# Side-chain replacements in a minibinder for a SUKH-3 immunity protein

The target is the SUKH-3 immunity protein of a toxin-antitoxin system from Streptomycetaceae.

Target sequence: MDARQWQRRCRGEWAELVQAWGPERDHGWVGPSLHRLLELAVAEPTLMRLWPYTSMNVLGLSATGDFRDYGQEPFPAVTCWEGGYRVLAAPGARGEPVLETTDPAEALACLVGMLD

Starting binder sequence: SKFEEKFDKLVDEIQKPGLSREEIKEILEEFIEVLEDLIENVRFPSAKIMALISTFILALVKKGFSEFVDFDKPYANPRDYLEIAKKILEDIN

Backbone model:
């Protein structure tokens, strides 16, 4: 699959993820926080080259989109929590986040900066 | 897809108010079966499927099973959802 085709598929998946977390369904306390993050994420060109996935309160990234690779790839992630967001250096990381903020735009800027 | 329909129905069922412990058990047993089938047979689940799986677990948290989910742990591996579901089922039994 060439890079342009892959990017089109990733953009499609990001758009579907925004819809899937939309307010039409009750997603508990995670829903509003994660949906706001996703609405901003679709404007980030760097993210549109990667496959998104969600795992409860975590927004993760994948180079393959393969369900078996989720959590196993060396990409940063964003976790949603009451009142804000935490950016993690790697999947499964515990301890201090790279950034903790109430601003989803700041969380995404941090995430994007780590993918350079 | 058949998985989207199955998970959509399971979310609708688990979100109903006033479910008995036995009703939750039956819904959870079906969720586990469908999730095991997904993990074994599907490599590229849709974003909607992934959101529905998460929403199901969040509904269980709301029904009093929050102790089985550590939100400070980034559950990035889909197999982690299955582990959570099975632990909750063991508690019900």

Every structure here is predicted, and every binding outcome is computed from those structures rather than measured.

## 1. D72E

D72E leaves predicted binding essentially unchanged, and the starting design remains the parent sequence. Either acid at this binder loop position forms a salt bridge with target R86. The longer glutamate also reaches target W81, while binder D70 loses its salt bridge to target R94, so gain and loss may cancel.

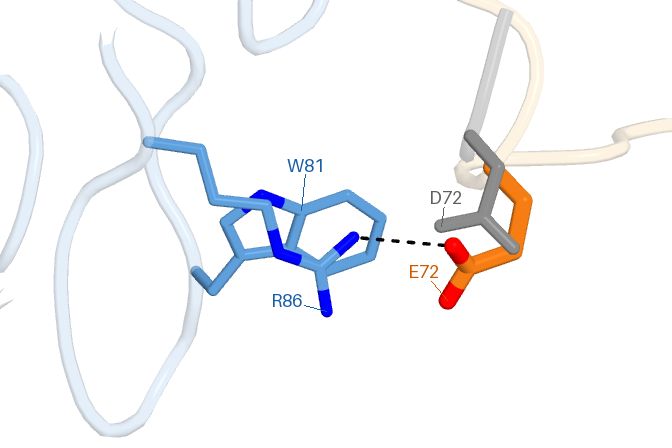
D72E near target W81 and R86, with the old side chain gray, the new one orange and target residues blue. These views use one predicted model apiece and draw its polar contacts as dashes; a bond that most other predictions lack is treated as absent in the text.

## 2. F71Y

The F71Y variant scores level with the parent sequence and is not kept. In the binder loop, phenylalanine rests against target W29 and N57, and its backbone hydrogen-bonds to N57. Tyrosine adds contact with target M56 and W81 but loses that bond, apparently an even exchange.

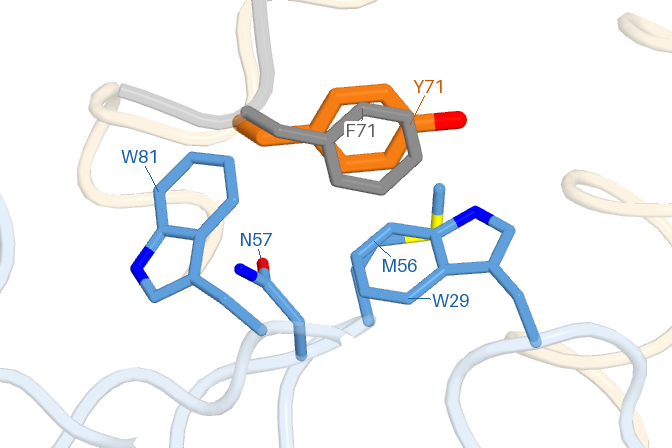
F71Y beside target W29, M56, N57 and W81.

## 3. A76Y

With A76Y, the model finds binding about as likely as before, so alanine stays. The large ring trades this loop residue's contact with target Y53 for Y70, G71, P91 and G92. Binder helix 3 meanwhile loses some contacts and gains others, to no net benefit.

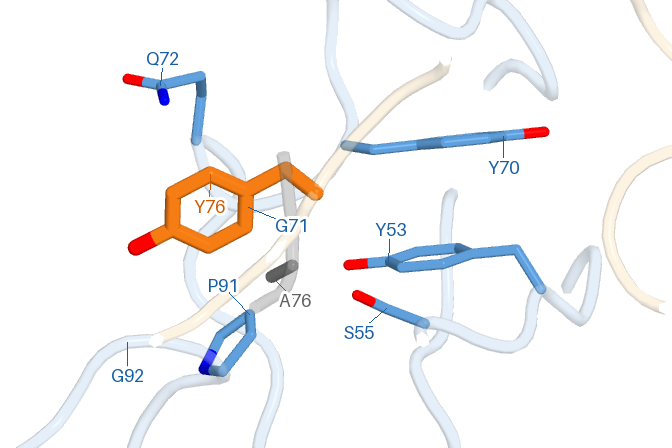
A76Y among target Y53, Y70, G71, P91 and G92.

## 4. A76I

A76I makes no appreciable difference to predicted binding and is set aside. Isoleucine lies against target Y70 instead of Y53, and its backbone hydrogen-bonds to target S55. Both larger residues fit, which suggests spare room here but little reward for filling it.

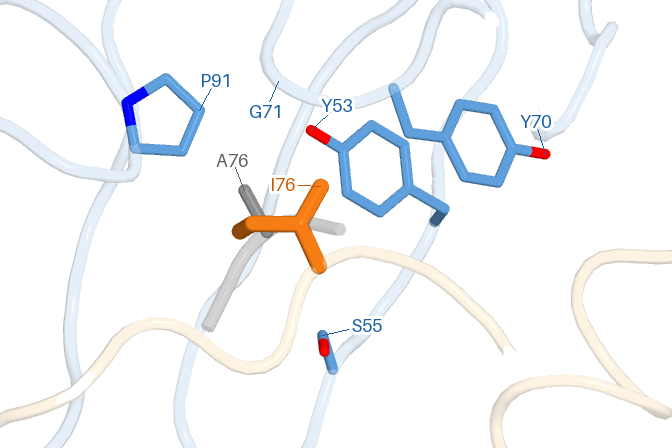
A76I with target Y53, S55 and Y70.

## 5. M50D/S54M/A76Q

Predicted binding is weaker for M50D/S54M/A76Q, and the parent sequence stands. In binder helix 3, M50 lies against target F67 and Y70, whereas aspartate finds no lasting partner. Methionine at 54 still meets target W21 but lacks serine's hydrogen bond to the target M56 backbone. Binder Q76 gains a bond to the backbone of target Y70. Placing a charge by an aromatic patch is a plausible cost, although no replacement is tested separately.

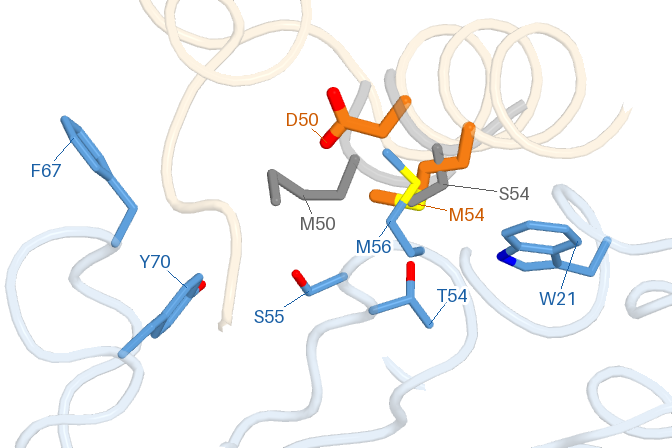
S54M and M50D near target W21, M56, F67 and Y70.

## 6. I39Y

I39Y scores above the starting design and becomes the parent sequence. Isoleucine, in binder helix 2, only grazes target F67 and R68, while tyrosine settles against F67. The longer aromatic side chain probably helps by reaching a ring at the limit of isoleucine's range. Binder A76 also gains contact with target P91.

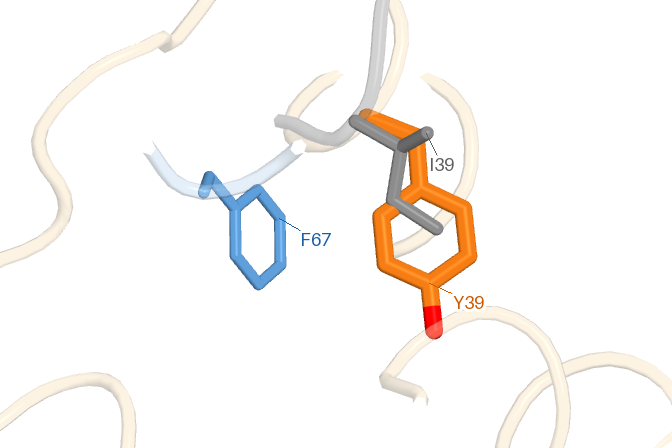
I39Y beside target F67.

## 7. D8E/Y39I/P74Y

By the model, D8E/Y39I/P74Y is less likely to bind, and it is dropped. Glutamate at binder position 8, in helix 1, loses the salt bridge to target R25, and isoleucine at 39 gives up close packing with target F67. Tyrosine at loop position 74 hydrogen-bonds to target Y53 and covers more surface than proline. The losses may outweigh that gain, but the effects cannot be separated.

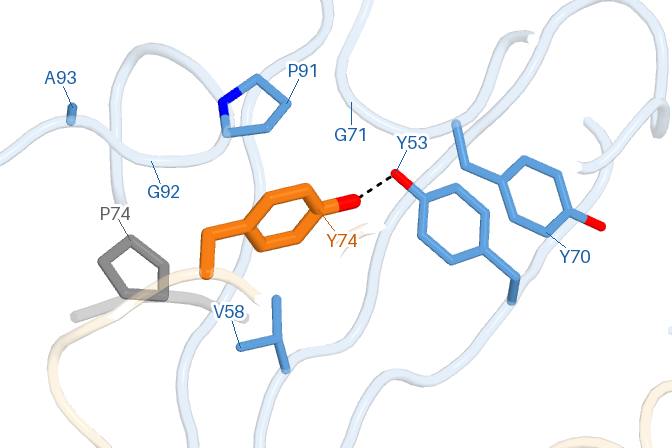
P74Y among target Y53, V58, G71, P91 and G92.

## 8. T55R

T55R makes predicted binding much weaker, so threonine is retained. From binder helix 3, threonine hydrogen-bonds to target H27. Arginine still touches H27 but bonds instead to the backbone of target A20, and binder V11 and L52 both lose contact with target R25. A long, positive side chain probably fits poorly in this small site close to a target arginine.

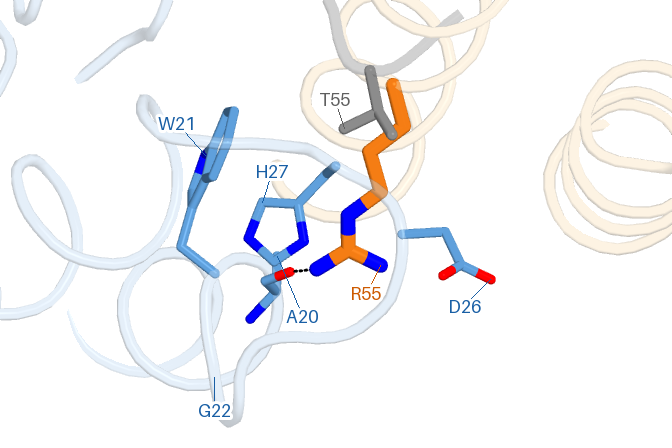
T55R with target A20, W21, D26 and H27.

## 9. A47L/L52K/F71P

The A47L/L52K/F71P variant scores far below the parent sequence and is discarded. In binder helix 3, leucine at 47 reaches target P52 and Y53 but loses the backbone hydrogen bond to target E13. Lysine at 52 leaves target R25, perhaps through charge repulsion. In the loop, proline at 71 touches only target W29, where phenylalanine also met M56, N57 and W81. Any of these could contribute.

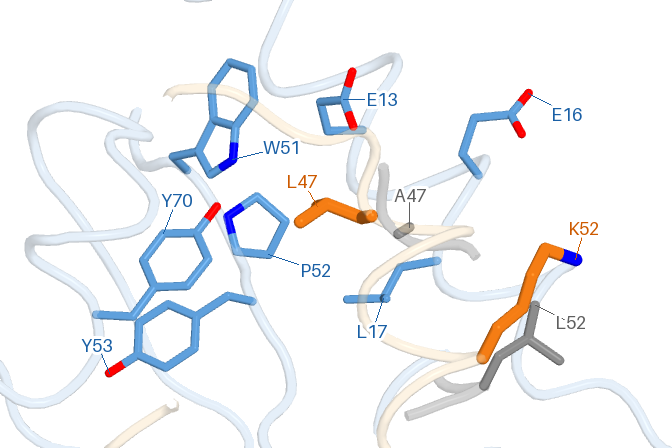
A47L and L52K, shown with target E13, L17, P52 and Y53.

## 10. Y39M/A47S/D72N

Y39M/A47S/D72N weakens predicted binding and is not carried forward. Binder M39 does not hold target F67, serine at 47 hydrogen-bonds to target E13 without alanine's packing, and neutral N72 exchanges the salt bridge to target R86 for a backbone bond with G92. The binder also shifts on the target, and its R43 loses bonds to target D66 and F67. The cost may therefore be spread across the interface.

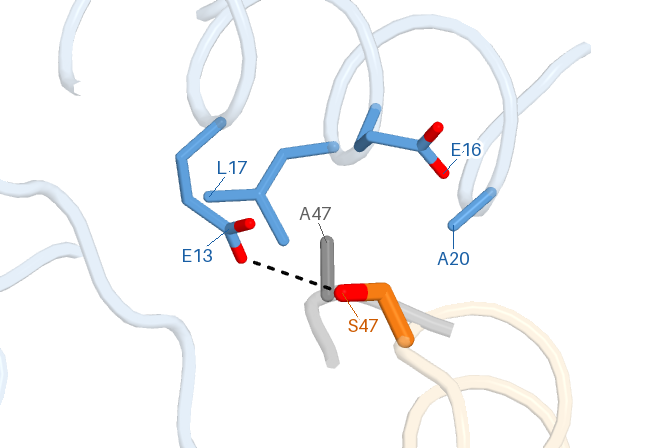
A47S near target E13, E16, L17 and A20.

## 11. Y39I/N77D/Y81E

Predicted binding is stronger with Y39I/N77D/Y81E, which becomes the parent sequence. In binder helix 4, glutamate at 81 keeps tyrosine's hydrogen bond to target S55 and adds one to the target M56 backbone. A carboxylate can accept bonds from both a hydroxyl and a backbone amide, which may suit this site. Loop residue D77 of the binder now rests against target F67, while the restored I39 only brushes it. Since tyrosine alone scored above isoleucine at 39, the gain probably comes from one or both new acids.

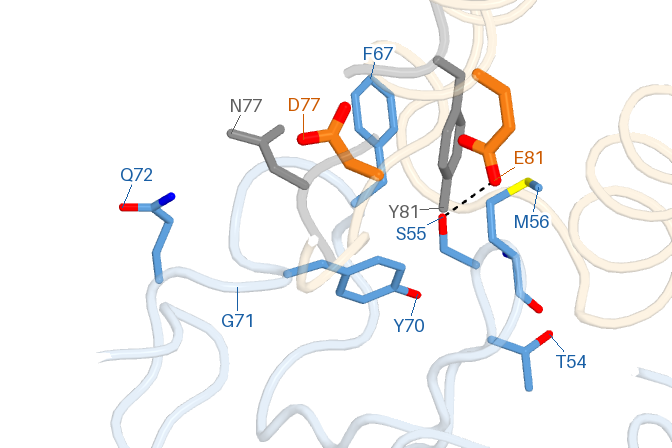
Y81E and N77D with target S55, M56, F67 and Y70.

## 12. I14L/K48R/D77N

I14L/K48R/D77N scores on a par with the parent sequence, which is retained. Binder position 14, in helix 1, makes no persistent target contact with either side chain. Arginine at 48, in helix 3, touches target A20 as lysine does, but sits near the like charge of target R25. Asparagine at 77 loosens the contact with target F67. That this reversal is tolerated hints that binder E81 matters more than D77.

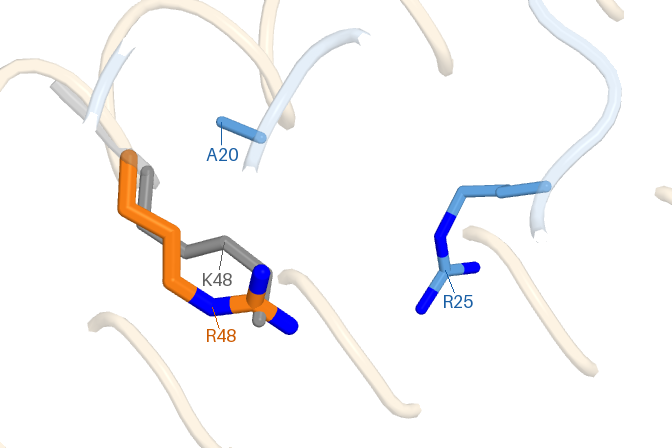
K48R beside target A20 and R25.

## 13. D8N/P78G/E81R

The model rates D8N/P78G/E81R far less likely to bind, and none of the replacements is kept. Binder N8 reduces the salt bridge with target R25 to a hydrogen bond. Glycine at 78 nearly loses target F67 and may loosen the start of binder helix 4. Arginine at 81 still bonds to target S55 but not to the M56 backbone, as might be expected when a donor replaces an acceptor. The share of each is unknown.

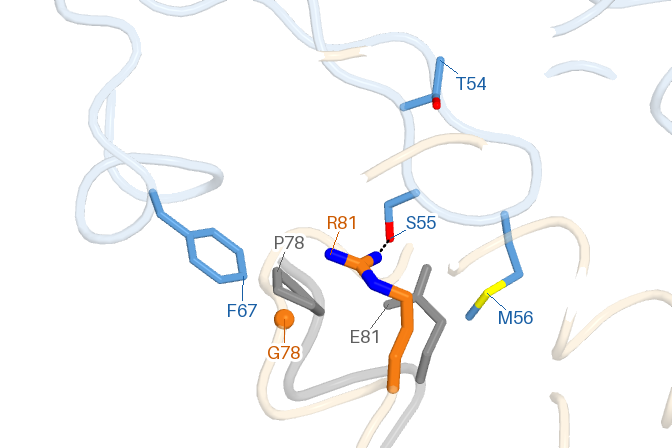
E81R and P78G near target S55, M56 and F67.

## 14. I57Y/P78F/E81Y

I57Y/P78F/E81Y scores below the parent sequence and is not adopted. Each binder position keeps its partners: Y57 meets target M56, F78 meets target F67, and Y81 here bonds to both target S55 and the M56 backbone. These contacts do not explain the decline. Binder T55 and L58 do lose packing against target H27, so added bulk may disturb helix 3.

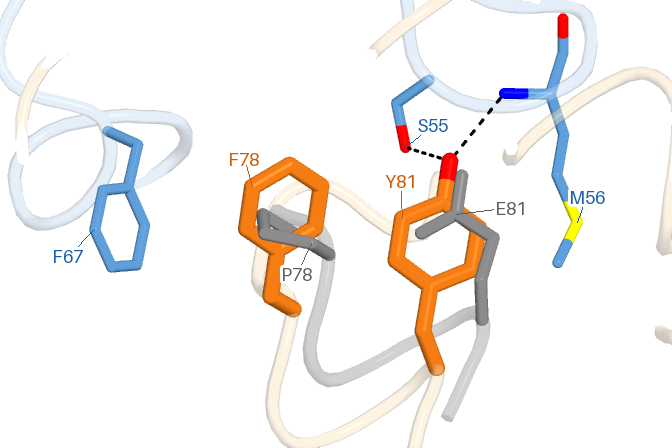
E81Y and P78F with target S55, M56 and F67.

## 15. R79E

Predicted binding holds steady with R79E, and arginine stays. In binder helix 4, R79 only skims target F67 and R68, and glutamate makes no stable contact. No salt bridge forms with target R68, probably because the position is too peripheral.

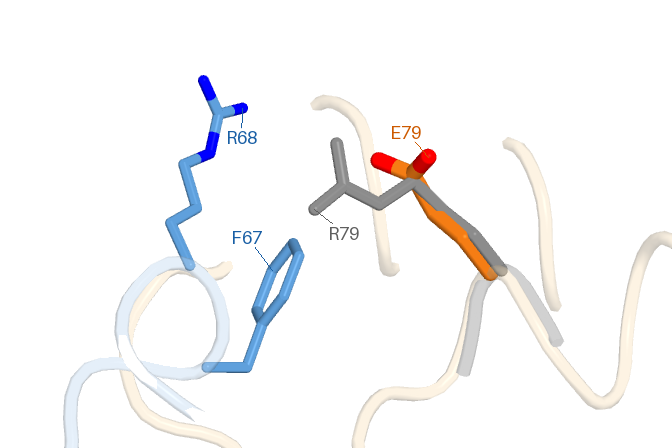
R79E near target F67 and R68.

## 16. I57Y

On its own, I57Y gives weaker predicted binding, so isoleucine is kept. Both side chains touch target M56 from binder helix 3. With tyrosine, binder L38 and M50 gain contact with target F67, while binder K48 and T55 lose packing against target A20 and H27, respectively. The larger ring may change how the helix sits. This replacement could also account for the decline in variant 14, which therefore says little about positions 78 and 81.

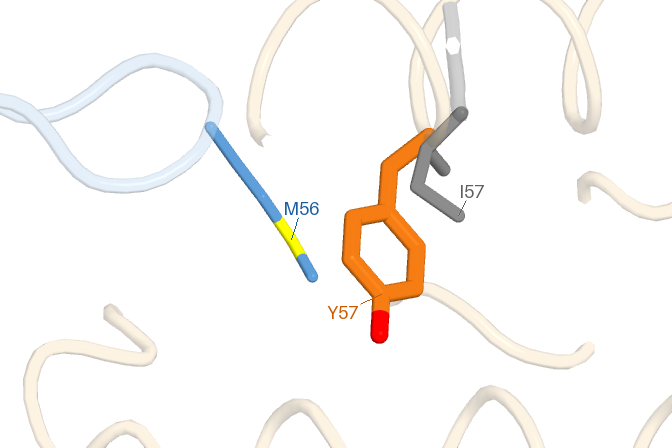
I57Y beside target M56.

## The resulting design

The best design is variant 11, whose predicted binding is much stronger than that of the start and whose interface is modelled with confidence. Because position 39 returns to isoleucine, it differs from the start only by N77D/Y81E.

Final binder sequence: SKFEEKFDKLVDEIQKPGLSREEIKEILEEFIEVLEDLIENVRFPSAKIMALISTFILALVKKGFSEFVDFDKPYADPRDELEIAKKILEDIN

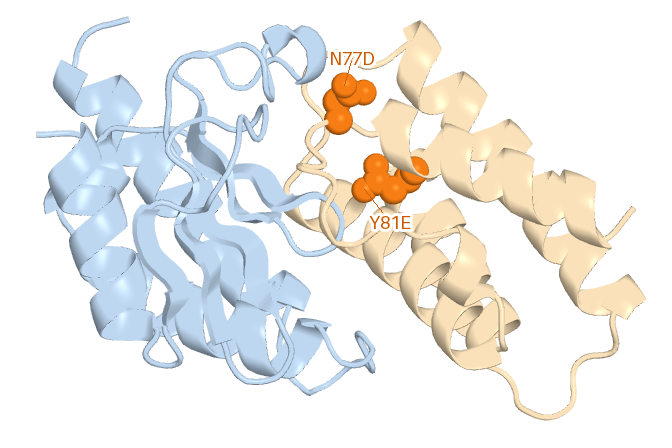
The final complex, with the target pale blue, the binder pale orange and the N77D/Y81E side chains as orange spheres.

## What the predictions favor

The predictions favor a binder that surrounds target S55 and M56 with hydrogen bonds and compact packing. Binder E81 and S54 supply the bonds, I57 and L58 the aliphatic surface, and F71 a ring that also reaches target W29 and W81. Target F67 is met by binder P45, D77 and P78. Tyrosine at 39 also helps there, but is untested alongside N77D/Y81E.

Around this core, the favored design has a small polar T55 facing target H27, and acids at 8, 12 and 72 facing target R25 and R86. Binder positions 76 and 79 tolerate the single replacements tried, as do 71 and 72.

The clearest things to avoid are arginine at 55 and tyrosine at 57, each of which weakens predicted binding alone. Combined variants warn, less certainly, against charging the hydrophobic positions 50 and 52, removing the ring at 71 and neutralizing the acids that face target arginines. The same caution applies to glycine at 78 and arginine at 81.